# A nanobody against a helical patch of a thioesterase domain

How can a binder hold a surface that offers mostly small side chains and a few acids? The site on this thioesterase domain-containing protein from Hydrocarboniphaga effusa is largely helical, with alanine, threonine, proline and valine lying near an aspartate and a glutamate. A binder must cover the nonpolar parts without leaving charged groups buried and unpaired.

Target sequence: MQPHPIGTTLSVEALDAIIATSPFNVWLGQQVQSIGDDGIVVRVRWREEFVGAAATGHAHGGIFAALVNSCGCYAVAAKLGRTVPTVDLRCDFHRPGKPGDLLVAAHVVKLGRTLANVDVMIRDERGQHLASGRAVYLTQP

Starting nanobody: DVQLQESGGGLVQAGGSLRLSCAASGSILSLYQIGWWRQAPGKEREFVARIDKFGDIRLADSVKGRFTISIDSAENTLALQMNRLKPEDTAVYYCFAARGGLYWGQGTQVTVSS

Structure prediction before any mutation:
């Protein structure tokens, strides 16, 4: 809806404003760090509410799946100037998410007229791979 | 719906200062983001500054050190203090807010003469 032309990559601040329209994504605490030619990097501040296993303090796997979906969508939105609905996603969990900020890198593999394919990687601040995923989005208006 | 009303624009000589104000129809503290964008003739609207719901401030590189953004919660207004103004700061300045959607004011003209 914003006046950014289709085919123009959004600025970090423009994408930040789009994220700020979503209560769920504001709750996730996503901070866009950078926008590249075919992807974005998002920092996610740790929150106690992410804990899935009280005994260990580790993050619920659902948080990673939500970030695959959300950050994948915003990588597409950075190119289109609008969000797009999710068709499919997959998240593979590699290591427990311990307390600390998350770094989410979403890379657009293909941006088509009907579908977009995005790869997503989630790391901790030390660069350790926590999760990886992919998502498919419907780009047809 | 959030309604936004800017004020404080005008004509000022280079090196001068202006203070813009933005009144919001609902509580500013309930917004996910509130801030300022500007649009010069023939150009796309560009980011100036914003405050998010956590109180974090971001300023465009072109205005860092010259502009200050703040909220007066008692008056329910957003302010932009603009110092050491340059001709390239000439633009219509729009207050914007985010909560469920994006909301814009009507804009206030700032003209910086050399």
């Amino acid at each position: 809806m914003q006046p950014h032309p289709i085919g123009t990559t959004l600025s970090v601040e423009a994408l930040d404003a789009i994220i700020a329209t979503s209560p769920f994504n504001v709750w996730l605490g996503q901070q866009v760090q950078s926008i590249g030619d075919d992807g974005i990097v998002v920092r996610v501040r740790w929150r106690e509410e992410f804990v899935g296993a009280a005994a260990t303090g580790h993050a619920h796997g659902g948080i990673f799946a939500a970030l695959v979906n959300s950050c994948g969508c915003y990588a597409v939105a950075a190119k289109l100037g609008r969000t797009v609905p999710t068709v499919d996603l997959r998240c593979d969990f590699h290591r427990p998410g311990k307390p600390g900020d998350l770094l989410v890198a979403a890379h657009v593999v293909k941006l088509g007229r009907t579908l977009a394919n995005v790869d997503v990687m989630i790391r901790d601040e030390r660069g350790q791979h926590l999760a990886s995923g992919r998502a498919v989005y419907l780009t047809q208006p | 719906d959030v309604q936004l009303q800017e004020s404080g624009g005008g004509l000022v000589q280079a090196g001068g200062s202006l203070r813009l104000s933005c009144a919001a129809s609902g509580s500013i503290l309930s917004l996910y983001q509130i801030g300022w964008w500007r649009q010069a003739p023939g150009k796309e609207r560009e980011f100036v500054a914003r405050i998010d719901k956590f109180g974090d401030i971001r300023l465009a590189d072109s205005v860092k050190g010259r502009f200050t953004i703040s909220i007066d919660s008692a008056e329910n207004t957003l302010a932009l203090q603009m110092n050491r103004l340059k001709p390239e700061d000439t633009a219509v300045y729009y207050c914007f807010a985010a909560r469920g959607g994006l909301y814009w004011g009507q804009g206030t003209q700032v003209t910086v003469s050399s």

Residues are numbered sequentially along each chain, with no antibody scheme. All structures and all changes in binding come from computation, and no measurement confirms them. Each mutant is compared with the parent, meaning the best design so far, and every swap is in the nanobody.

## The three CDR loops

What does Tyr32Lys/Gly101Tyr do? In CDR1, Tyr32 rests on the target's Ala20, Pro23 and Val26, while Gly101 in CDR3 grazes the target's Thr21. Predicted binding is greatly reduced. No reliable complex emerges to show new contacts. Lysine may cover this nonpolar patch poorly, or tyrosine may crowd position 101.

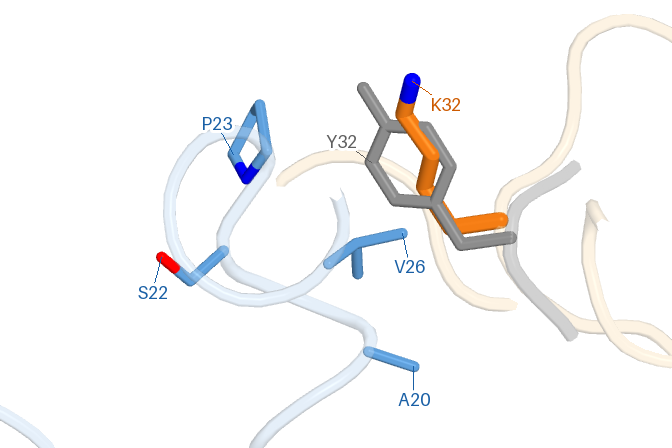
Tyr32Lys beside the target's Ala20, Pro23 and Val26, with the old side chain gray, the new one orange and target residues blue. Only one of the repeated predictions is pictured each time, with dashes for its possible hydrogen bonds; the text goes by what most predictions agree on, which may be fewer bonds.

How does Asp56Leu/Arg58Tyr fare in CDR2? Asp56 brushes the target's Gln31 and Arg45, and Arg58 lies against the target's Glu13. Computed binding goes down sharply, and the nanobody cannot be placed with confidence. Each swap removes a charge near an opposite one on the target, which may explain the loss.

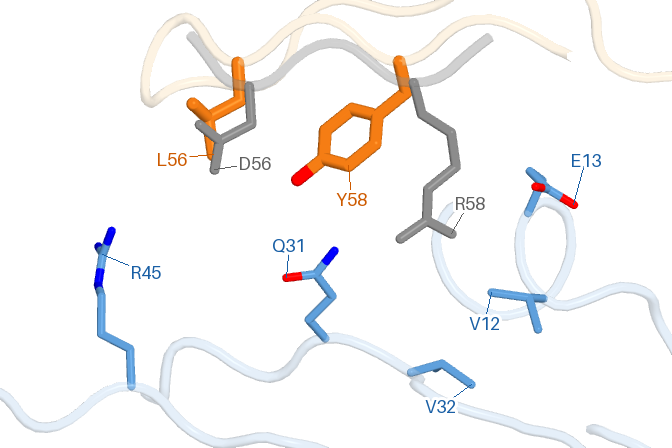
Arg58Tyr and Asp56Leu with the target's Glu13, Gln31 and Arg45.

What about Tyr32Trp/Gly101Tyr, which enlarges the ring covering the target's Ala20, Pro23 and Val26 and replaces the glycine near its Thr21? Again predicted binding is much reduced, with no dependable pose. Both position 32 mutants carry Tyr101, so its bulk could account for both results, and neither shows that Tyr32 is irreplaceable.

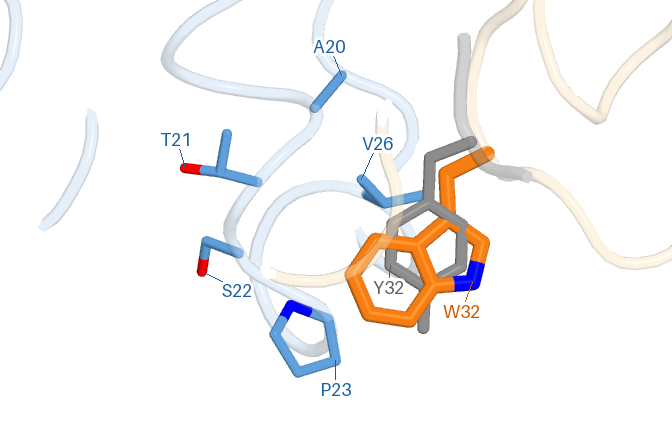
Tyr32Trp beside the target's Ala20, Pro23 and Val26.

## The margins of the contact

What follows from Leu31Phe/Phe96Tyr? Leu31 in CDR1 has no lasting contact with the target, and Phe96 in CDR3 only skims the target's Ala17. Predicted binding is improved, and this mutant becomes the parent. Neither new side chain gains a contact, but the nanobody's Ala98 now packs against the target's Thr21. A small adjustment of the loops could be responsible, though neither swap can be singled out.

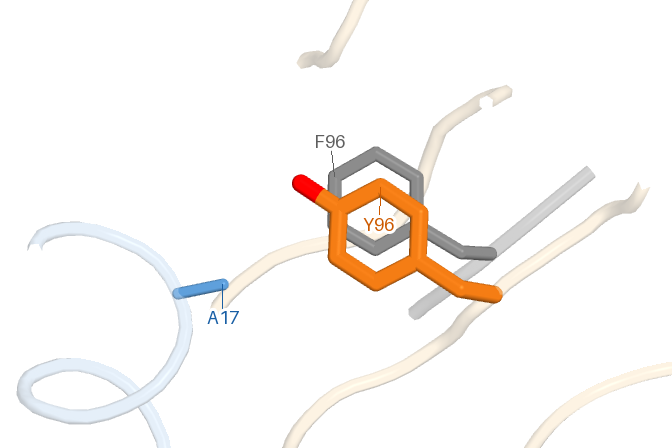
Phe96Tyr next to the target's Ala17.

How does the new parent respond to Lys53Met/Tyr96Phe? Lys53 in CDR2 lay on the target's Val26 at the start but has no steady partner in this parent, and Tyr96 just reaches the target's Ala17. Computed binding drops steeply, leaving no trustworthy pose. The starting design accommodates Phe96, so suspicion leans toward Met53, but the contacts do not explain the result.

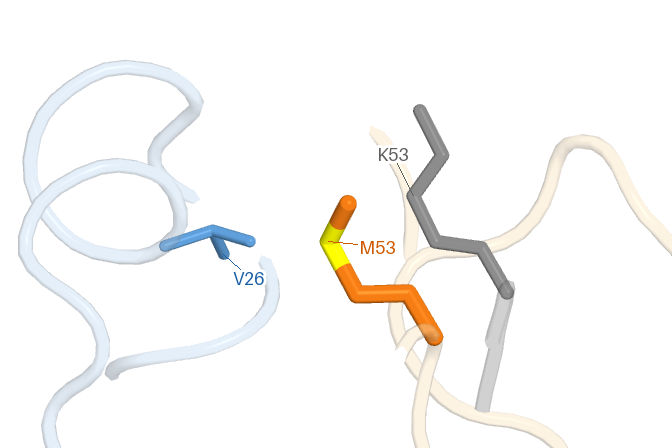
Lys53Met near the target's Val26.

## Around the target's Asp16 and Thr21

What happens with Gln33Asn/Gly100Leu? Gln33 in CDR1 hydrogen-bonds to both the side chain and the backbone of the target's Asp16, and packs on that residue and Ala20. Gly100 in CDR3 makes a backbone-to-backbone hydrogen bond with the target's Thr21. Predicted binding is reduced.

Leu100 keeps its backbone bond and adds packing on the target's Pro23. Asn33 still bonds to Asp16 but no longer to its backbone, and the nanobody's Leu102 loses its packing on the target's Ala17 and Thr21. The shorter amide may require a shift that costs contacts elsewhere.

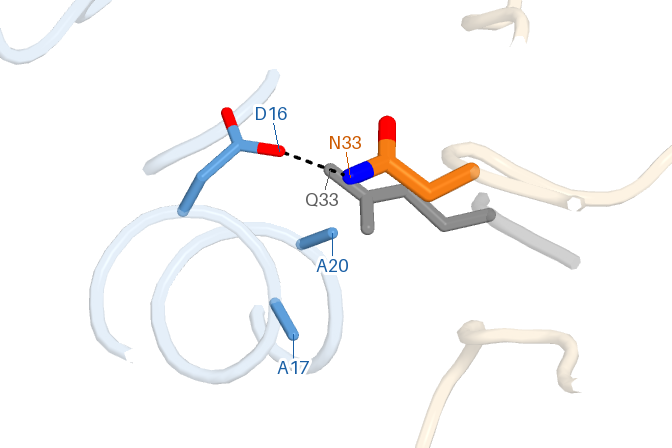
Gln33Asn with the target's Asp16, Ala17 and Ala20.

And Gly100Leu/Gly101Gln, which replaces the glycine bonded to the target's Thr21 and the one grazing it? Computed binding goes up, and both swaps pass into the parent. Leu100 again keeps the backbone bond and reaches the target's Pro23, while Gln101 touches Thr21 only lightly. Covering the nonpolar proline ring is a plausible source of the gain, although Gln101 may contribute by shaping the loop.

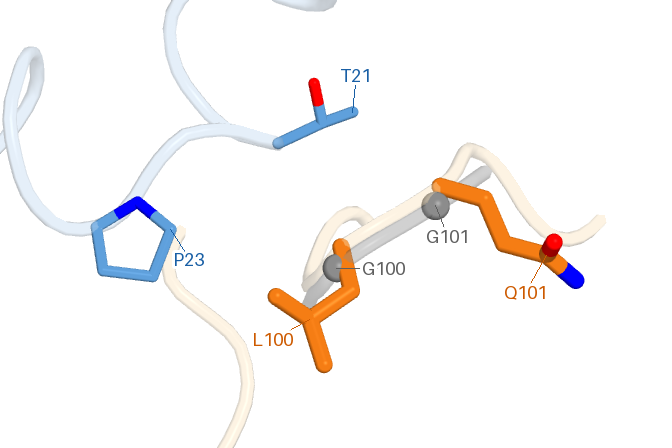
Gly100Leu and Gly101Gln beside the target's Thr21 and Pro23.

Where does Gln33Met/Gln101Gly lead? Gln33 bonds to the target's Asp16 and rests on its Ala20, while Gln101 skims its Thr21. Computed binding goes down.

Met33 packs on the target's Asp16, Ala17 and Ala20 without the hydrogen bond, Gly101 still grazes Thr21, and Leu102 again lets go of Ala17 and Thr21. Elsewhere, the nanobody's Arg45 meets the target's Pro5, and the nanobody's Asp56 forms a salt bridge with the target's own Arg45. These additions apparently fail to offset the losses, which may include the cost of covering a carboxylate with a side chain that cannot pair with it.

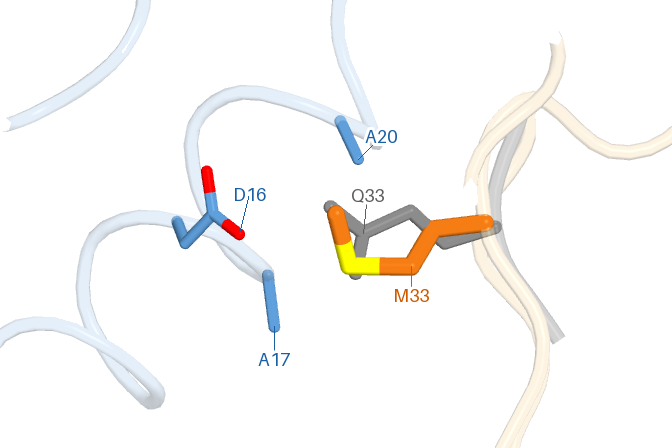
Gln33Met with the target's Asp16, Ala17 and Ala20.

## The acidic side and the rim

What is the effect of Arg50Gly/Arg58Lys in CDR2? In the parent, Arg50 forms a salt bridge with the target's Asp16, and Arg58 both packs on and forms a salt bridge with the target's Glu13. Predicted binding is greatly reduced, and the model settles on no convincing arrangement. Lysine keeps the charge at 58 while glycine erases it at 50, so the missing partner for Asp16 is the likelier cause. Still, both mutants lacking Arg58 fare badly.

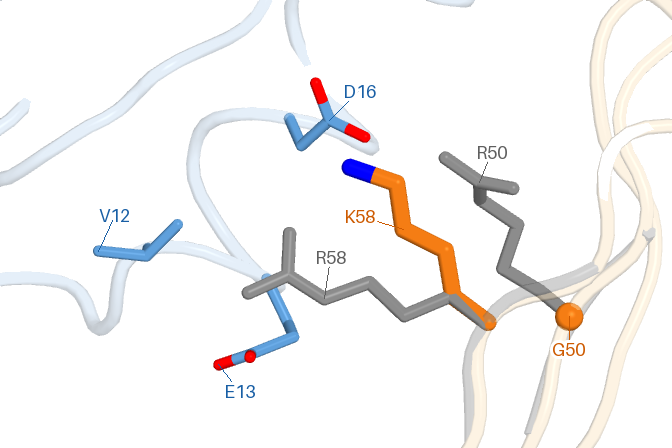
Arg58Lys and Arg50Gly, laid onto the parent's pose, with the target's Glu13 and Asp16.

What comes of Leu29Ser/Tyr96Leu? Leu29 in CDR1 makes no consistent target contact, and Tyr96 sits at the edge of the target's Ala17. Predicted binding is improved, making this the parent. Ser29 stays clear of the target and Leu96 still only brushes Ala17, but the nanobody's Gln33 now packs on that alanine. A smaller residue at 96 might let the surfaces settle closer, though the two swaps are not tested apart.

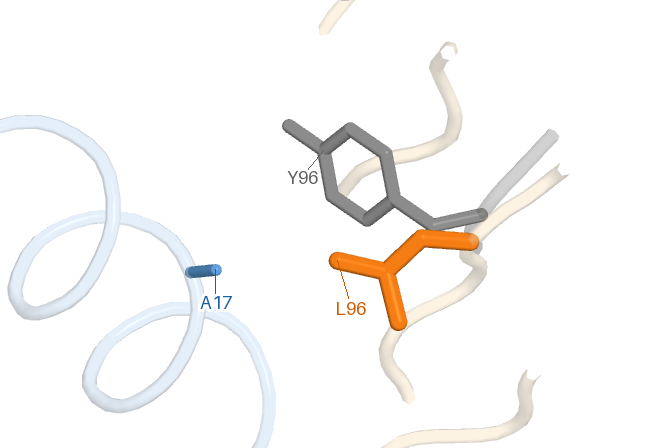
Tyr96Leu next to the target's Ala17.

## CDR3 and its neighbours along the helix

What does Leu100Gly/Gln101Gly do in this setting? Leu100 bonds to the backbone of the target's Thr21 and covers its Pro23, and Gln101 lightly touches the target's Met1 and Thr21. With both glycines restored, computed binding goes down. The backbone bond survives, but the Pro23 packing and the touch on Met1 vanish. This mirrors the earlier gain and suggests that the pair supplies useful coverage, a less floppy loop, or both.

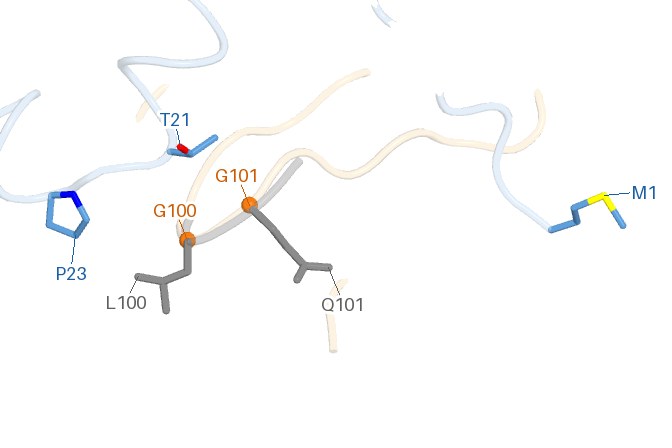
Leu100Gly and Gln101Gly with the target's Met1, Thr21 and Pro23.

How does Leu100Ile/Gln101Ser compare, replacing the same leucine on the target's Pro23 and glutamine near its Met1 and Thr21? Predicted binding is reduced. Ile100 retains the backbone bond and the Pro23 packing, but Ser101 grazes only Thr21, and the nanobody's Ala98 loses its packing on that threonine. Isoleucine branches closer to the backbone and may reshape the loop, or serine may simply be too short.

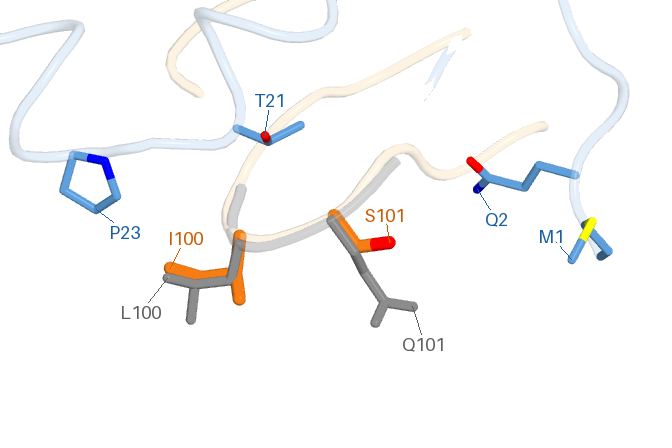
Leu100Ile and Gln101Ser with the target's Met1, Thr21 and Pro23.

What about Gly55Asp/Leu102Ala? Gly55 in CDR2 has no regular target contact, whereas Leu102 in CDR3 lies across the target's Ala17 and Thr21. Computed binding falls a long way, and no credible pose remains. Alanine probably cannot span those small residues, although losing glycine could also strain the CDR2 turn.

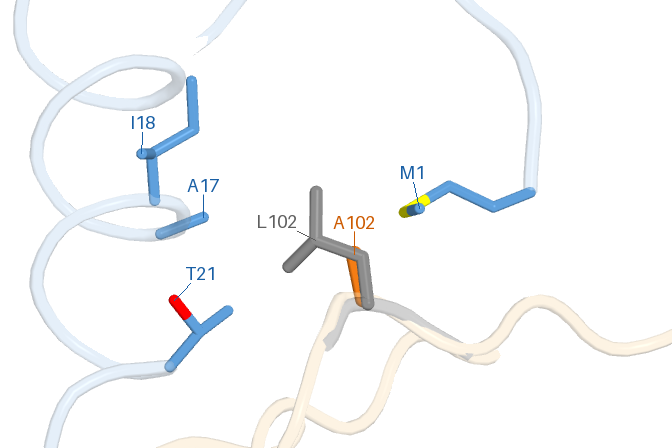
Leu102Ala, laid onto the parent's pose, near the target's Ala17 and Thr21.

How does Gln33Leu/Leu100Gly turn out? Gln33 bonds to the target's Asp16 and packs on its Ala17 and Ala20, while Leu100 holds the target's Thr21 backbone and Pro23. Predicted binding is sharply reduced.

Leu33 keeps the alanine contacts but loses the hydrogen bond, and Gly100 keeps only the backbone bond. The nanobody's Trp37 and Phe54 leave the target's Ala14 and Val26 respectively, while its Trp104 picks up the target's Pro5 and Ile6. Weakening two anchors together seems to let the whole nanobody shift.

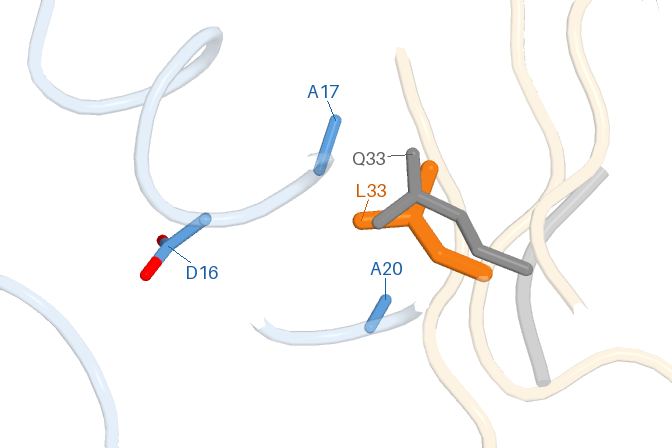
Gln33Leu with the target's Asp16, Ala17 and Ala20.

What does Gln33Ala/Leu102Ile bring? Gln33 engages the target's Asp16, Ala17 and Ala20, and Leu102 rests on its Ala17 and Thr21. Computed binding goes down heavily, with no pose firm enough to read. Alanine's side chain cannot hydrogen-bond to Asp16, and isoleucine may fit the helix less well than leucine, but their shares cannot be separated.

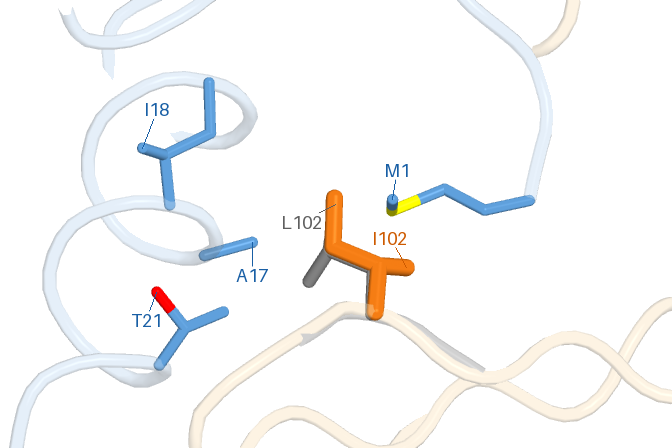
Leu102Ile, laid onto the parent's pose, near the target's Ala17 and Thr21.

## The interface as a whole

The best design is the Leu29Ser/Tyr96Leu mutant, which differs from the start by Leu29Ser/Leu31Phe/Phe96Leu/Gly100Leu/Gly101Gln. Its predicted binding is greatly improved over the starting nanobody, and its modelled interface is moderately confident.

Its sequence: DVQLQESGGGLVQAGGSLRLSCAASGSISSFYQIGWWRQAPGKEREFVARIDKFGDIRLADSVKGRFTISIDSAENTLALQMNRLKPEDTAVYYCLAARLQLYWGQGTQVTVSS

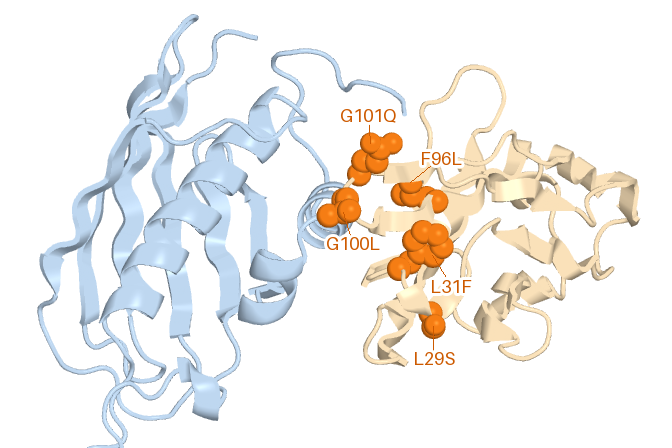
The whole final complex, with the target pale blue, the nanobody pale orange and the side chains that differ from the start as orange spheres.

The predictions favor giving the target's Asp16 two polar partners: a salt bridge from Arg50 and a hydrogen bond from Gln33. Every mutant with a shorter or nonpolar residue at 33 does worse, though each carries a second swap.

Around these bonds, they favor broad nonpolar coverage. Tyr32 lies over the target's Ala20, Pro23 and Val26, Phe54 on its Val26, and framework Trp37 and Phe47 by its Glu13. In CDR3, Leu100, paired with Gln101, combines a backbone bond to the target's Thr21 with packing on its Pro23. Small Ala98 fits against the target's Ala20 and Thr21, and Leu102 spans its Ala17 and Thr21.

Judging from these paired swaps, the changes to avoid are removing the CDR2 arginines or Lys53, replacing Gln33, shrinking the leucines at 100 and 102 or exchanging them for isoleucine, and putting tyrosine at 101. Positions with little or no contact, such as 29, 31 and 96, offer room for predicted gains, provided the central contacts stay intact.